Researcher: The target is the small ubiquitin-related modifier from the *Closterium peracerosum-strigosum-littorale* complex.
Target sequence: MAEGKQAKVEAITLKVVAQDGTEVSFKVKPKTKFSKLFQAYSDRKGFKLDTMRFLYHGDRVLGDNTPAELGIEDNDHIEVMVEQLGGGRHSQQQYLVR
Starting antibody, HC then LC, each chain numbered sequentially: VH: EVQLVESGGGVVQPGGSLRLSCVASGFTDSRNPMNWVRQAPGKGLEWVAFVNRKGNVKYYAESVRGRFTISRDDSKNTVFLQMDSLRPEDTAIYYCAKRDYQKRRGQIELEGDHWGQGTLVTVSS VL: QSALTQPASVSGSPGQSITISCTGTSSDKYSIEYVSWYRQHPGEAPKAIIFDNSRRASGISNRFSGSKFGNTASLTISGLQAEDEADYYCAAYAAKRKLLFGGGTKVTVL

Computed backbone of the complex, before any changes:
């Protein structure tokens, strides 16, 4: 949440939503590269970056993108898809890929 | 079944204008991002323009910047390409294309990549 | 220089495997991420065969496989068949979300 700062660098909240509906919220500046968010999400969930795909309402989100470039606003959702075909090492967590 | 249908192509003189339409049908969520891609006769594919889901982010190839405008009207499931100041090198088949991510049972699944069959634009005297 | 580089043509006999490369031509500006591959038969619209470097599109034979190492992506067609004769294009996002296509590769089945 912005802390009274009204400049162009105020932080926004992005909600990363997994296929099972779980949410993780992050505060990021509009010009921060998404690679930082992807790494933080990877660290928190234990998934390898190359097994995850991030989308913003059907837009592919790349590591070199920023929220500002994609027109992302405060409290927007980022969808993440995690590859789980074949029951990998995360056997206690089920994601459907159809 | 999902379909993308382009229309609005034709023959126009240099300096003229055309408006292309891409109508989507059969999609569960019609607000996916859209691209226009063109192919000159006997040549390869060239990306032309992109519009995001909300319509507030647009990108253009340098060859068309300032002359072409992409827009969308989600109430009609339609994306447009307004082409002004047309040049002979704009002669091509114009395709609309989208990657179809669908939300099913609370899941986001890739359903495919969809292209229309294209509409021909010819810019000549 | 600002495009993705593909060989102009590749040929093979039925049953053989062939590989088509796709390389970014400027390391900093055109580092490739999430490469897709498209097949285009004469007179038809392009059809996606590979997404996200290595994911096969729905309905595409497992004879098609994709991979990426560094700034080079590869499409491999094993068990080459007559219907594989077509033009093949790679596509990738360049920096700043611009979508680039390679110049295309004509595959000929001998």
């Amino acid at each position: 949440m912005a802390e009274g700062k009204q400049a162009k660098v105020e932080a926004i909240t992005l909600k990363v939503v997994a296929q099972d509906g779980t949410e993780v919220s992050f505060k990021v500046k509009p010009k921060t590269k998404f690679s930082k968010l992807f790494q933080a999400y990877s660290d928190r969930k234990g998934f390898k970056l190359d097994t995850m795909r991030f989308l913003y309402h059907g837009d592919r989100v790349l590591g070199d993108n920023t929220p500002a470039e994609l027109g992302i606003e405060d409290n927007d959702h980022i969808e993440v898809m995690v590859e789980q075909l074949g029951g990998g090492r995360h056997s206690q967590q089920q994601y459907l890929v159809r | 079944e999902v379909q993308l249908v382009e229309s609005g192509g034709g023959v126009v003189q240099p300096g003229g204008s055309l408006r292309l339409s891409c109508v989507a049908s059969g999609f569960t969520d019609s607000r996916n991002p859209m691209n226009w891609v063109r192919q000159a006769p006997g040549k390869g594919l060239e990306w032309v323009a992109f519009v995001n889901r909300k319509g507030n982010v647009k990108y253009y190839a340098e060859s068309v910047r300032g002359r072409f405008t992409i827009s969308r009207d989600d109430s009609k499931n339609t994306v447009f390409l307004q082409m002004d100041s047309l040049r002979p090198e704009d002669t091509a088949i114009y395709y609309c294309a989208k990657r179809d991510y669908q939300k099913r049972r609370g899941q986001i699944e890739l359903e495919g990549d969809h292209w229309g069959q294209g509409t021909l634009v010819t810019v000549s005297s | 220089q600002s495009a993705l580089t593909q060989p102009a043509s590749v040929s093979g006999s039925p049953g053989q495997s062939i590989t088509i490369s796709c390389t970014g031509t400027s390391s900093d500006k055109y580092s490739i991420e999430y490469v897709s591959w498209y097949r285009q038969h004469p007179g038809e619209a392009p059809k996606a065969i590979i997404f996200d470097n290595s994911r096969r599109a729905s309905g595409i034979s497992n004879r098609f496989s994709g991979s990426k190492f560094g700034n080079t992506a590869s499409l491999t067609i094993s068990g080459l068949q007559a219907e594989d004769e077509a033009d093949y294009y790679c596509a990738a996002y360049a920096a700043k979300r611009k979508l680039l296509f390679g110049g295309g590769t004509k595959v000929t089945v001998l």
Every structure and every ranking discussed here is computed, not measured; plausible as the binding effects may look, they remain predictions. Round 1 joins HC P33I, in CDR-H1, to LC D52S/Y93W, in CDR-L2 and CDR-L3. How does it fare?

Modeller: It ranks lower than the starting design, which stays the parent. The model can't settle on how either version docks, so there are no contacts to explain the drop. The set swaps a rigid proline for a greasy isoleucine, removes a negative charge and enlarges an aromatic ring, and nothing here says which mutation matters.

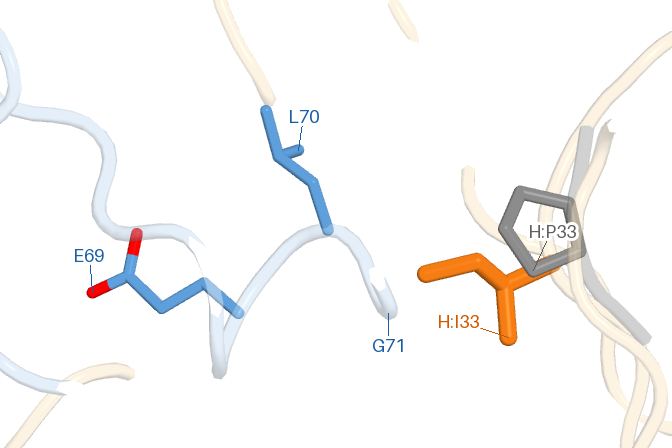
HC P33I with target residues E69, L70 and G71; the old side chain is gray, the new one orange and the target blue. The close-ups each come from a single predicted structure, whose polar contacts are dashed; a bond that most other predictions lack is treated as absent in the text.

Researcher: Round 2 goes to CDR-H3 with HC Y101Q/E109Y. One tyrosine goes and another arrives.

Modeller: The pair ranks lower, and the parent stands. Q101 is polar but has no aromatic ring, while Y109 gives up an acid for a ring. The docking is still unsettled, so the fall can't be tied to a contact or to one of the two.

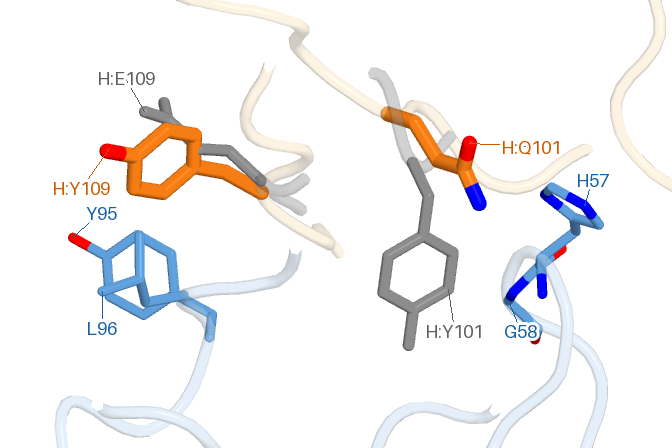
HC Y101Q/E109Y with target residues H57, G58, Y95 and L96.

Researcher: Round 3 is a single mutation in the same loop, HC G106A.

Modeller: This also ranks lower, and the parent is unchanged. As the only mutation, it owns the result. Alanine adds just a methyl group, but glycine is the most flexible residue, so the loop may need that freedom. That is an inference, since no reliable contacts are available.

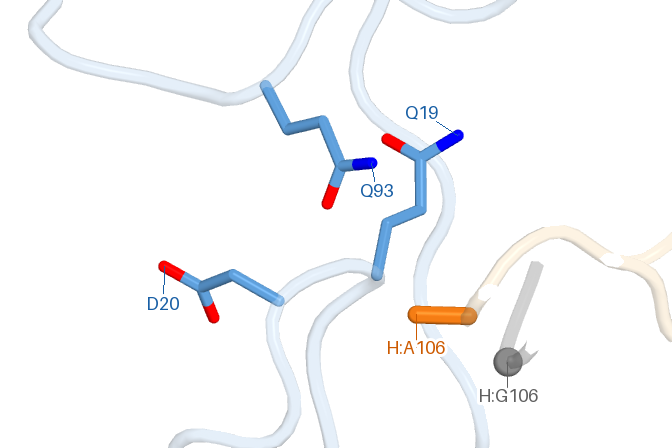
HC G106A with target residues Q19, D20 and Q93.

Researcher: Round 4 moves to CDR-L1, with LC Y34H alone.

Modeller: It ranks lower, so Y34 stays in the parent. Histidine is smaller and more polar than tyrosine, which may suit this position less well. Without a dependable pose, the contacts can't confirm it.

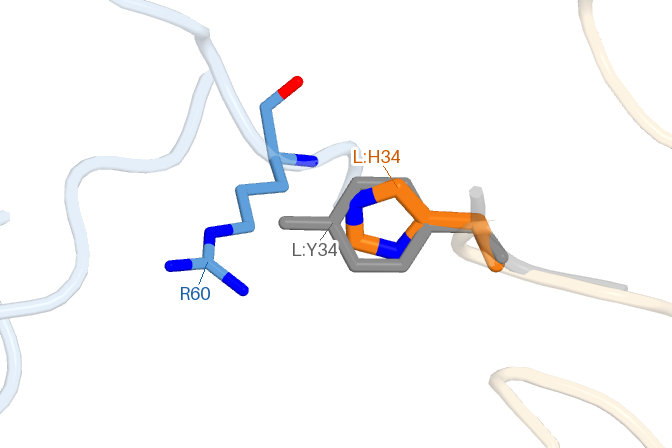
LC Y34H with target residue R60.

Researcher: Round 5 returns to CDR-H1 with HC P33S, again alone.

Modeller: It ranks higher and becomes the parent. The model now commits to a pose, in which S33 hydrogen-bonds to target D59. Proline's side chain has no polar group to offer an acid, whereas serine's hydroxyl does, which probably helps.

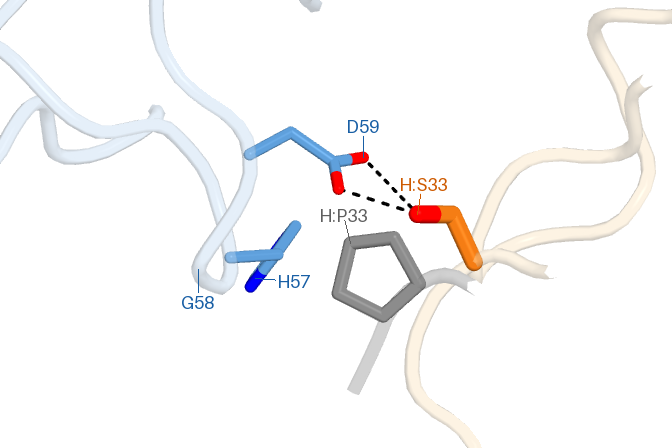
HC P33S with target residues H57, G58 and D59.

Researcher: Round 6 combines HC N56D, in CDR-H2, with LC Y34R.

Modeller: It ranks far lower, and the parent holds. There, N56 lightly touches target G71 and E73, while LC Y34 packs against R60 and L62. With both mutations the confident pose is gone. Like charges may be to blame: D56 would bring an acid towards E73, and R34 a positive charge towards R60. The two shares can't be separated.

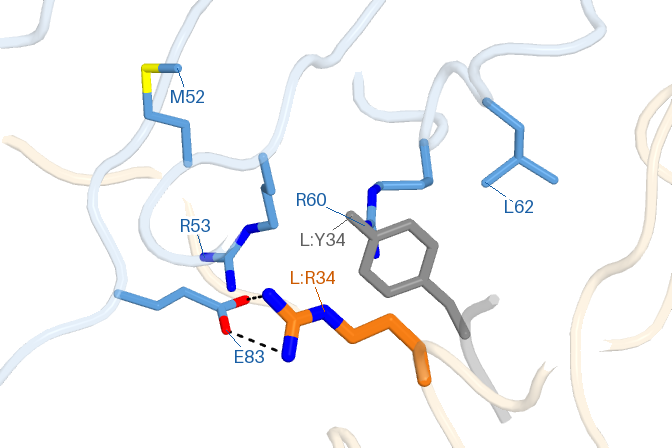
LC Y34R with target residues M52, R53, R60, L62 and E83.

Researcher: Round 7 is LC K96H, in CDR-L3.

Modeller: It ranks level with the parent, so it is not carried forward. K96 only grazes target N65 and E69. With H96, the binder's backbone at that position hydrogen-bonds to E69, but the side chain adds little, which may be why nothing moves.

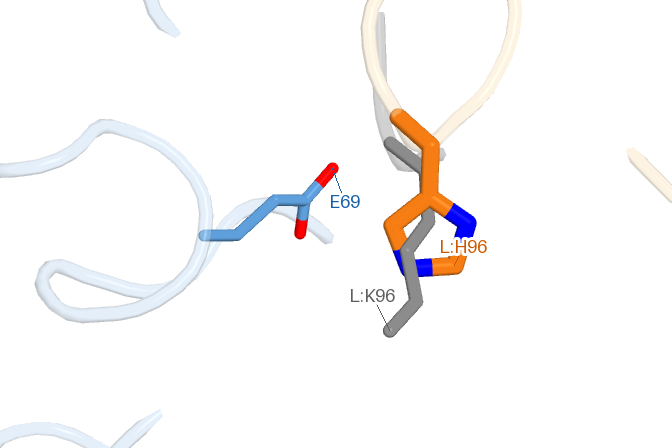
LC K96H with target residue E69.

Researcher: Round 8 pairs HC K54R, in CDR-H2, with LC Y93L, in CDR-L3.

Modeller: The pair ranks higher and both mutations enter the parent. K54 already hydrogen-bonds to target Y56 and forms salt bridges with E73 and D76. R54 keeps all of that, packs on E73 and adds a hydrogen bond to the backbone of G71. L93 packs on L62, which Y93 hardly reached, though LC R97 loses its salt bridge with D59. Arginine's larger charged group can bond to more partners at once, a likely advantage here, but L93 may deserve part of the credit.

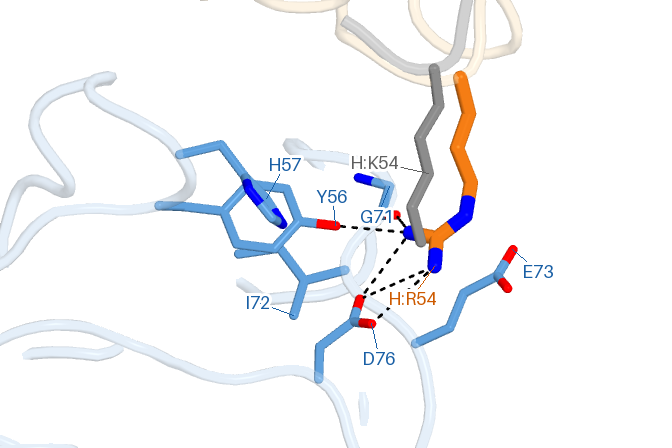
HC K54R with target residues Y56, H57, G71, I72, E73 and D76.

Researcher: Round 9 tries HC N32Y, in CDR-H1, with LC A95S, in CDR-L3.

Modeller: It ranks lower, and the parent stays. N32's slight touch on target H57 disappears with Y32, while S95 gains an equally slight one on N65. Changes this small don't really explain the drop, and neither mutation can be singled out.

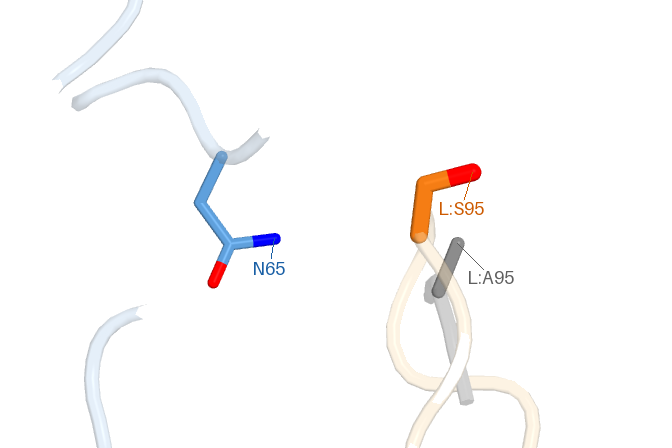
LC A95S with target residue N65.

Researcher: Round 10 brings LC A95S back, now with HC R53H/D100G.

Modeller: This set ranks higher, and all three mutations are carried forward. HC R53 packs on target H57; H53 packs on both Y56 and H57 and hydrogen-bonds to H57. An aromatic ring probably suits those two aromatic neighbours. G100 makes no contact, as D100 made none, and S95 only brushes L62 and N65. Elsewhere, HC Y101 gains a hydrogen bond to E79, LC E33 packs on L62 and LC Y34 on target R53, while HC N52 loses its hydrogen bond to the backbone of L70 and HC Q107 its packing on Q19. The gain belongs to the set.

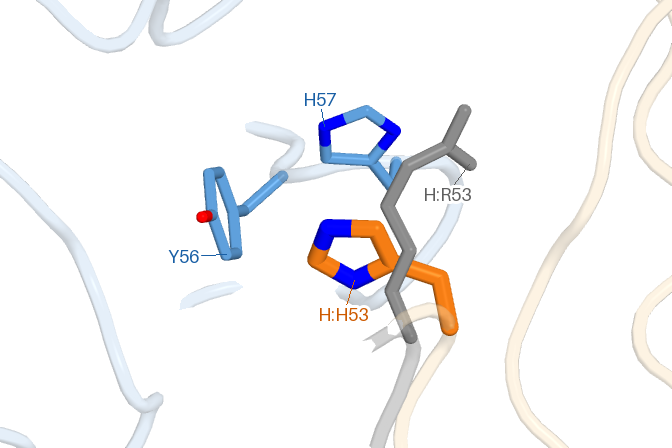
HC R53H with target residues Y56 and H57.

Researcher: Round 11 is LC A94M, next door in CDR-L3.

Modeller: It ranks lower, so A94 remains. Both side chains only skim target L62, so the extra length buys nothing there. The losses lie elsewhere: HC Y101 drops its bond to E79, LC E33 leaves L62 and LC Y34 leaves target R53, although Y34 gains a hydrogen bond to R60 and LC R55 now packs on target R53. The bulkier methionine may be disturbing its neighbours.

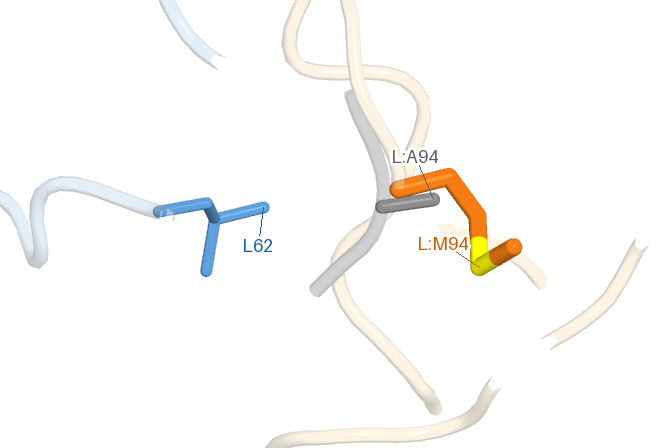
LC A94M with target residue L62.

Researcher: Round 12 reverses one earlier step with HC H53R and adds LC D52G.

Modeller: It ranks far lower, and the parent keeps H53 and D52. The pose shifts. HC R53 merely touches target Y56, and G52 loses the packing on target R53 and the salt bridges D52 makes with R53 and R60. HC L110 also leaves M81, and LC Y34 leaves L62. HC N52 and V57 pick up contacts with L70, but these don't compensate. Glycine has no charge to offer two arginines, a plausible part of the fall, though H53R may contribute too.

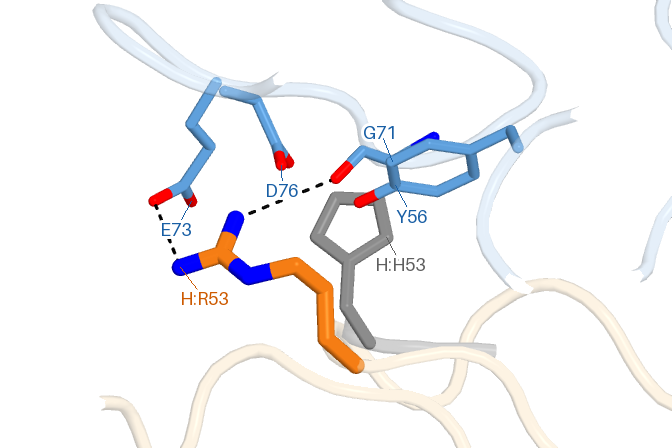
HC H53R with target residues Y56, G71, E73 and D76.

Researcher: Round 13 is HC N32Q/R99L, spanning CDR-H1 and CDR-H3.

Modeller: It ranks lower, and the parent is kept. R99 sits near target R60, a like-charge clash on paper, yet removing it doesn't help. L99 only touches G58 and D59, and Q32 loses N32's faint contact with H57. HC K98 gains a salt bridge with D59 and Y101 packs on L55, but Y101 gives up H57, G58 and its bond to E79. That loss may outweigh the relief of charge; which mutation causes it is unclear.

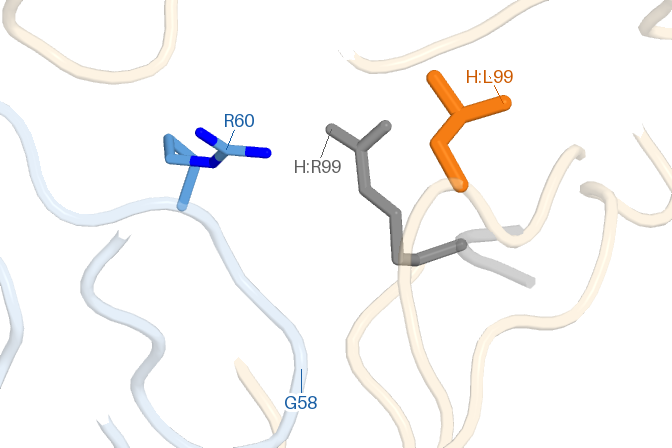
HC R99L with target residues G58 and R60.

Researcher: Round 14 joins HC R54W/R99T with LC L93F.

Modeller: It ranks far lower, and none of it is kept. W54 only grazes target Y56 and H57, losing R54's hydrogen bonds and its salt bridges with E73 and D76. T99 touches nothing, and F93 contacts L62 more weakly than L93 does and leaves R60. The pose shifts as well, and HC Y101 trades its contacts with H57 and E79 for others at L55 and G58. The likeliest reason is that tryptophan carries no charge to answer the acids, but three mutations share the result.

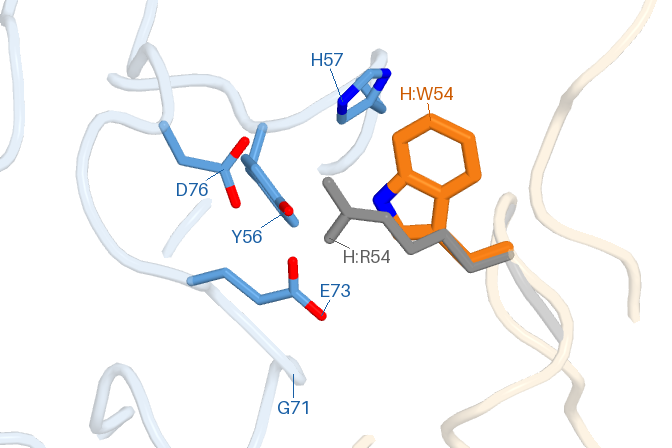
HC R54W with target residues Y56, H57, G71, E73 and D76.

Researcher: Round 15 gives HC N32Y another try, this time with LC L99W.

Modeller: The pair ranks higher and becomes part of the parent. The contacts explain little: Y32 reaches no target residue steadily, and neither L99 nor W99 does. The one gain is that HC N52 regains its hydrogen bond to the backbone of L70. Any benefit may be indirect, and it can't be assigned to either mutation.

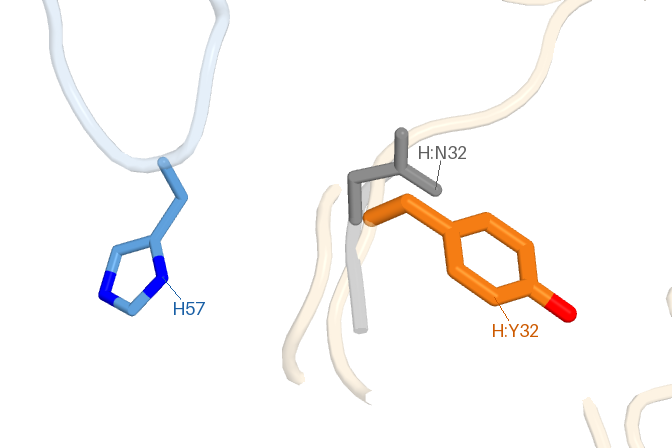
HC N32Y with target residue H57.

Researcher: Round 16 takes HC V57A, in CDR-H2, with LC R55K, in CDR-L2.

Modeller: It ranks higher, and both mutations are kept. LC R55 sits near target R53, like facing like; K55 instead forms a salt bridge with E83, a better match of charge. A57 packs on L70, where V57 only touched it. HC N56 now packs on G71 and bonds to its backbone, and Y101 bonds to the backbone of H57. Against that, three contacts go: Y101 and HC K103 with E79, and HC I108 with M81. The credit is shared.

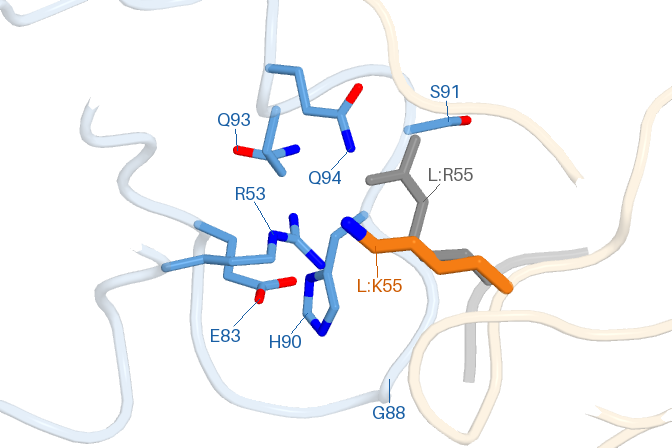
LC R55K with target residues R53, E83, G88, H90, S91, Q93 and Q94.

Researcher: Which design ends up on top?

Modeller: The one from round 16, predicted to rank far higher than the start, with a confident interface. It carries HC N32Y/P33S/R53H/K54R/V57A/D100G and LC R55K/Y93L/A95S/L99W.
Final design: VH: EVQLVESGGGVVQPGGSLRLSCVASGFTDSRYSMNWVRQAPGKGLEWVAFVNHRGNAKYYAESVRGRFTISRDDSKNTVFLQMDSLRPEDTAIYYCAKRGYQKRRGQIELEGDHWGQGTLVTVSS VL: QSALTQPASVSGSPGQSITISCTGTSSDKYSIEYVSWYRQHPGEAPKAIIFDNSKRASGISNRFSGSKFGNTASLTISGLQAEDEADYYCAALASKRKWLFGGGTKVTVL

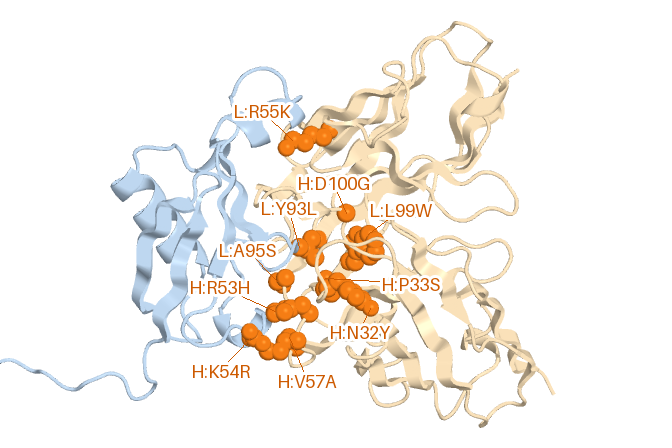
The whole final complex, with the target pale blue, the binder pale orange and the side chains that differ from the start as orange spheres.

Researcher: So what does this target want from a binder?

Modeller: The predictions favor matching its charges patch by patch. Around target E73 and D76, HC 54 needs a positive side chain: arginine fares well and tryptophan badly, though each came with other mutations. Around target R53 and R60, LC 52 should stay acidic; serine and glycine both sit in sets that rank lower. LC 55 favors a lysine that can reach E83.

Between the charges, shape and polarity count. HC 33 wants a small polar residue for D59, the clearest lesson because P33S was tested alone. HC 53 favors histidine beside Y56 and H57. LC 34 wants its tyrosine: histidine alone ranks lower, and arginine falls far in a pair. LC 93 seems to prefer leucine against L62 over a larger ring. HC Y101, N52 and L110 also hold modelled contacts worth protecting.

What to avoid is like charge near R60 or E73, extra bulk at LC 94, and any replacement of HC G106, even by alanine. HC 32 stays open, since tyrosine there appears in both a lower-ranked and a higher-ranked pair.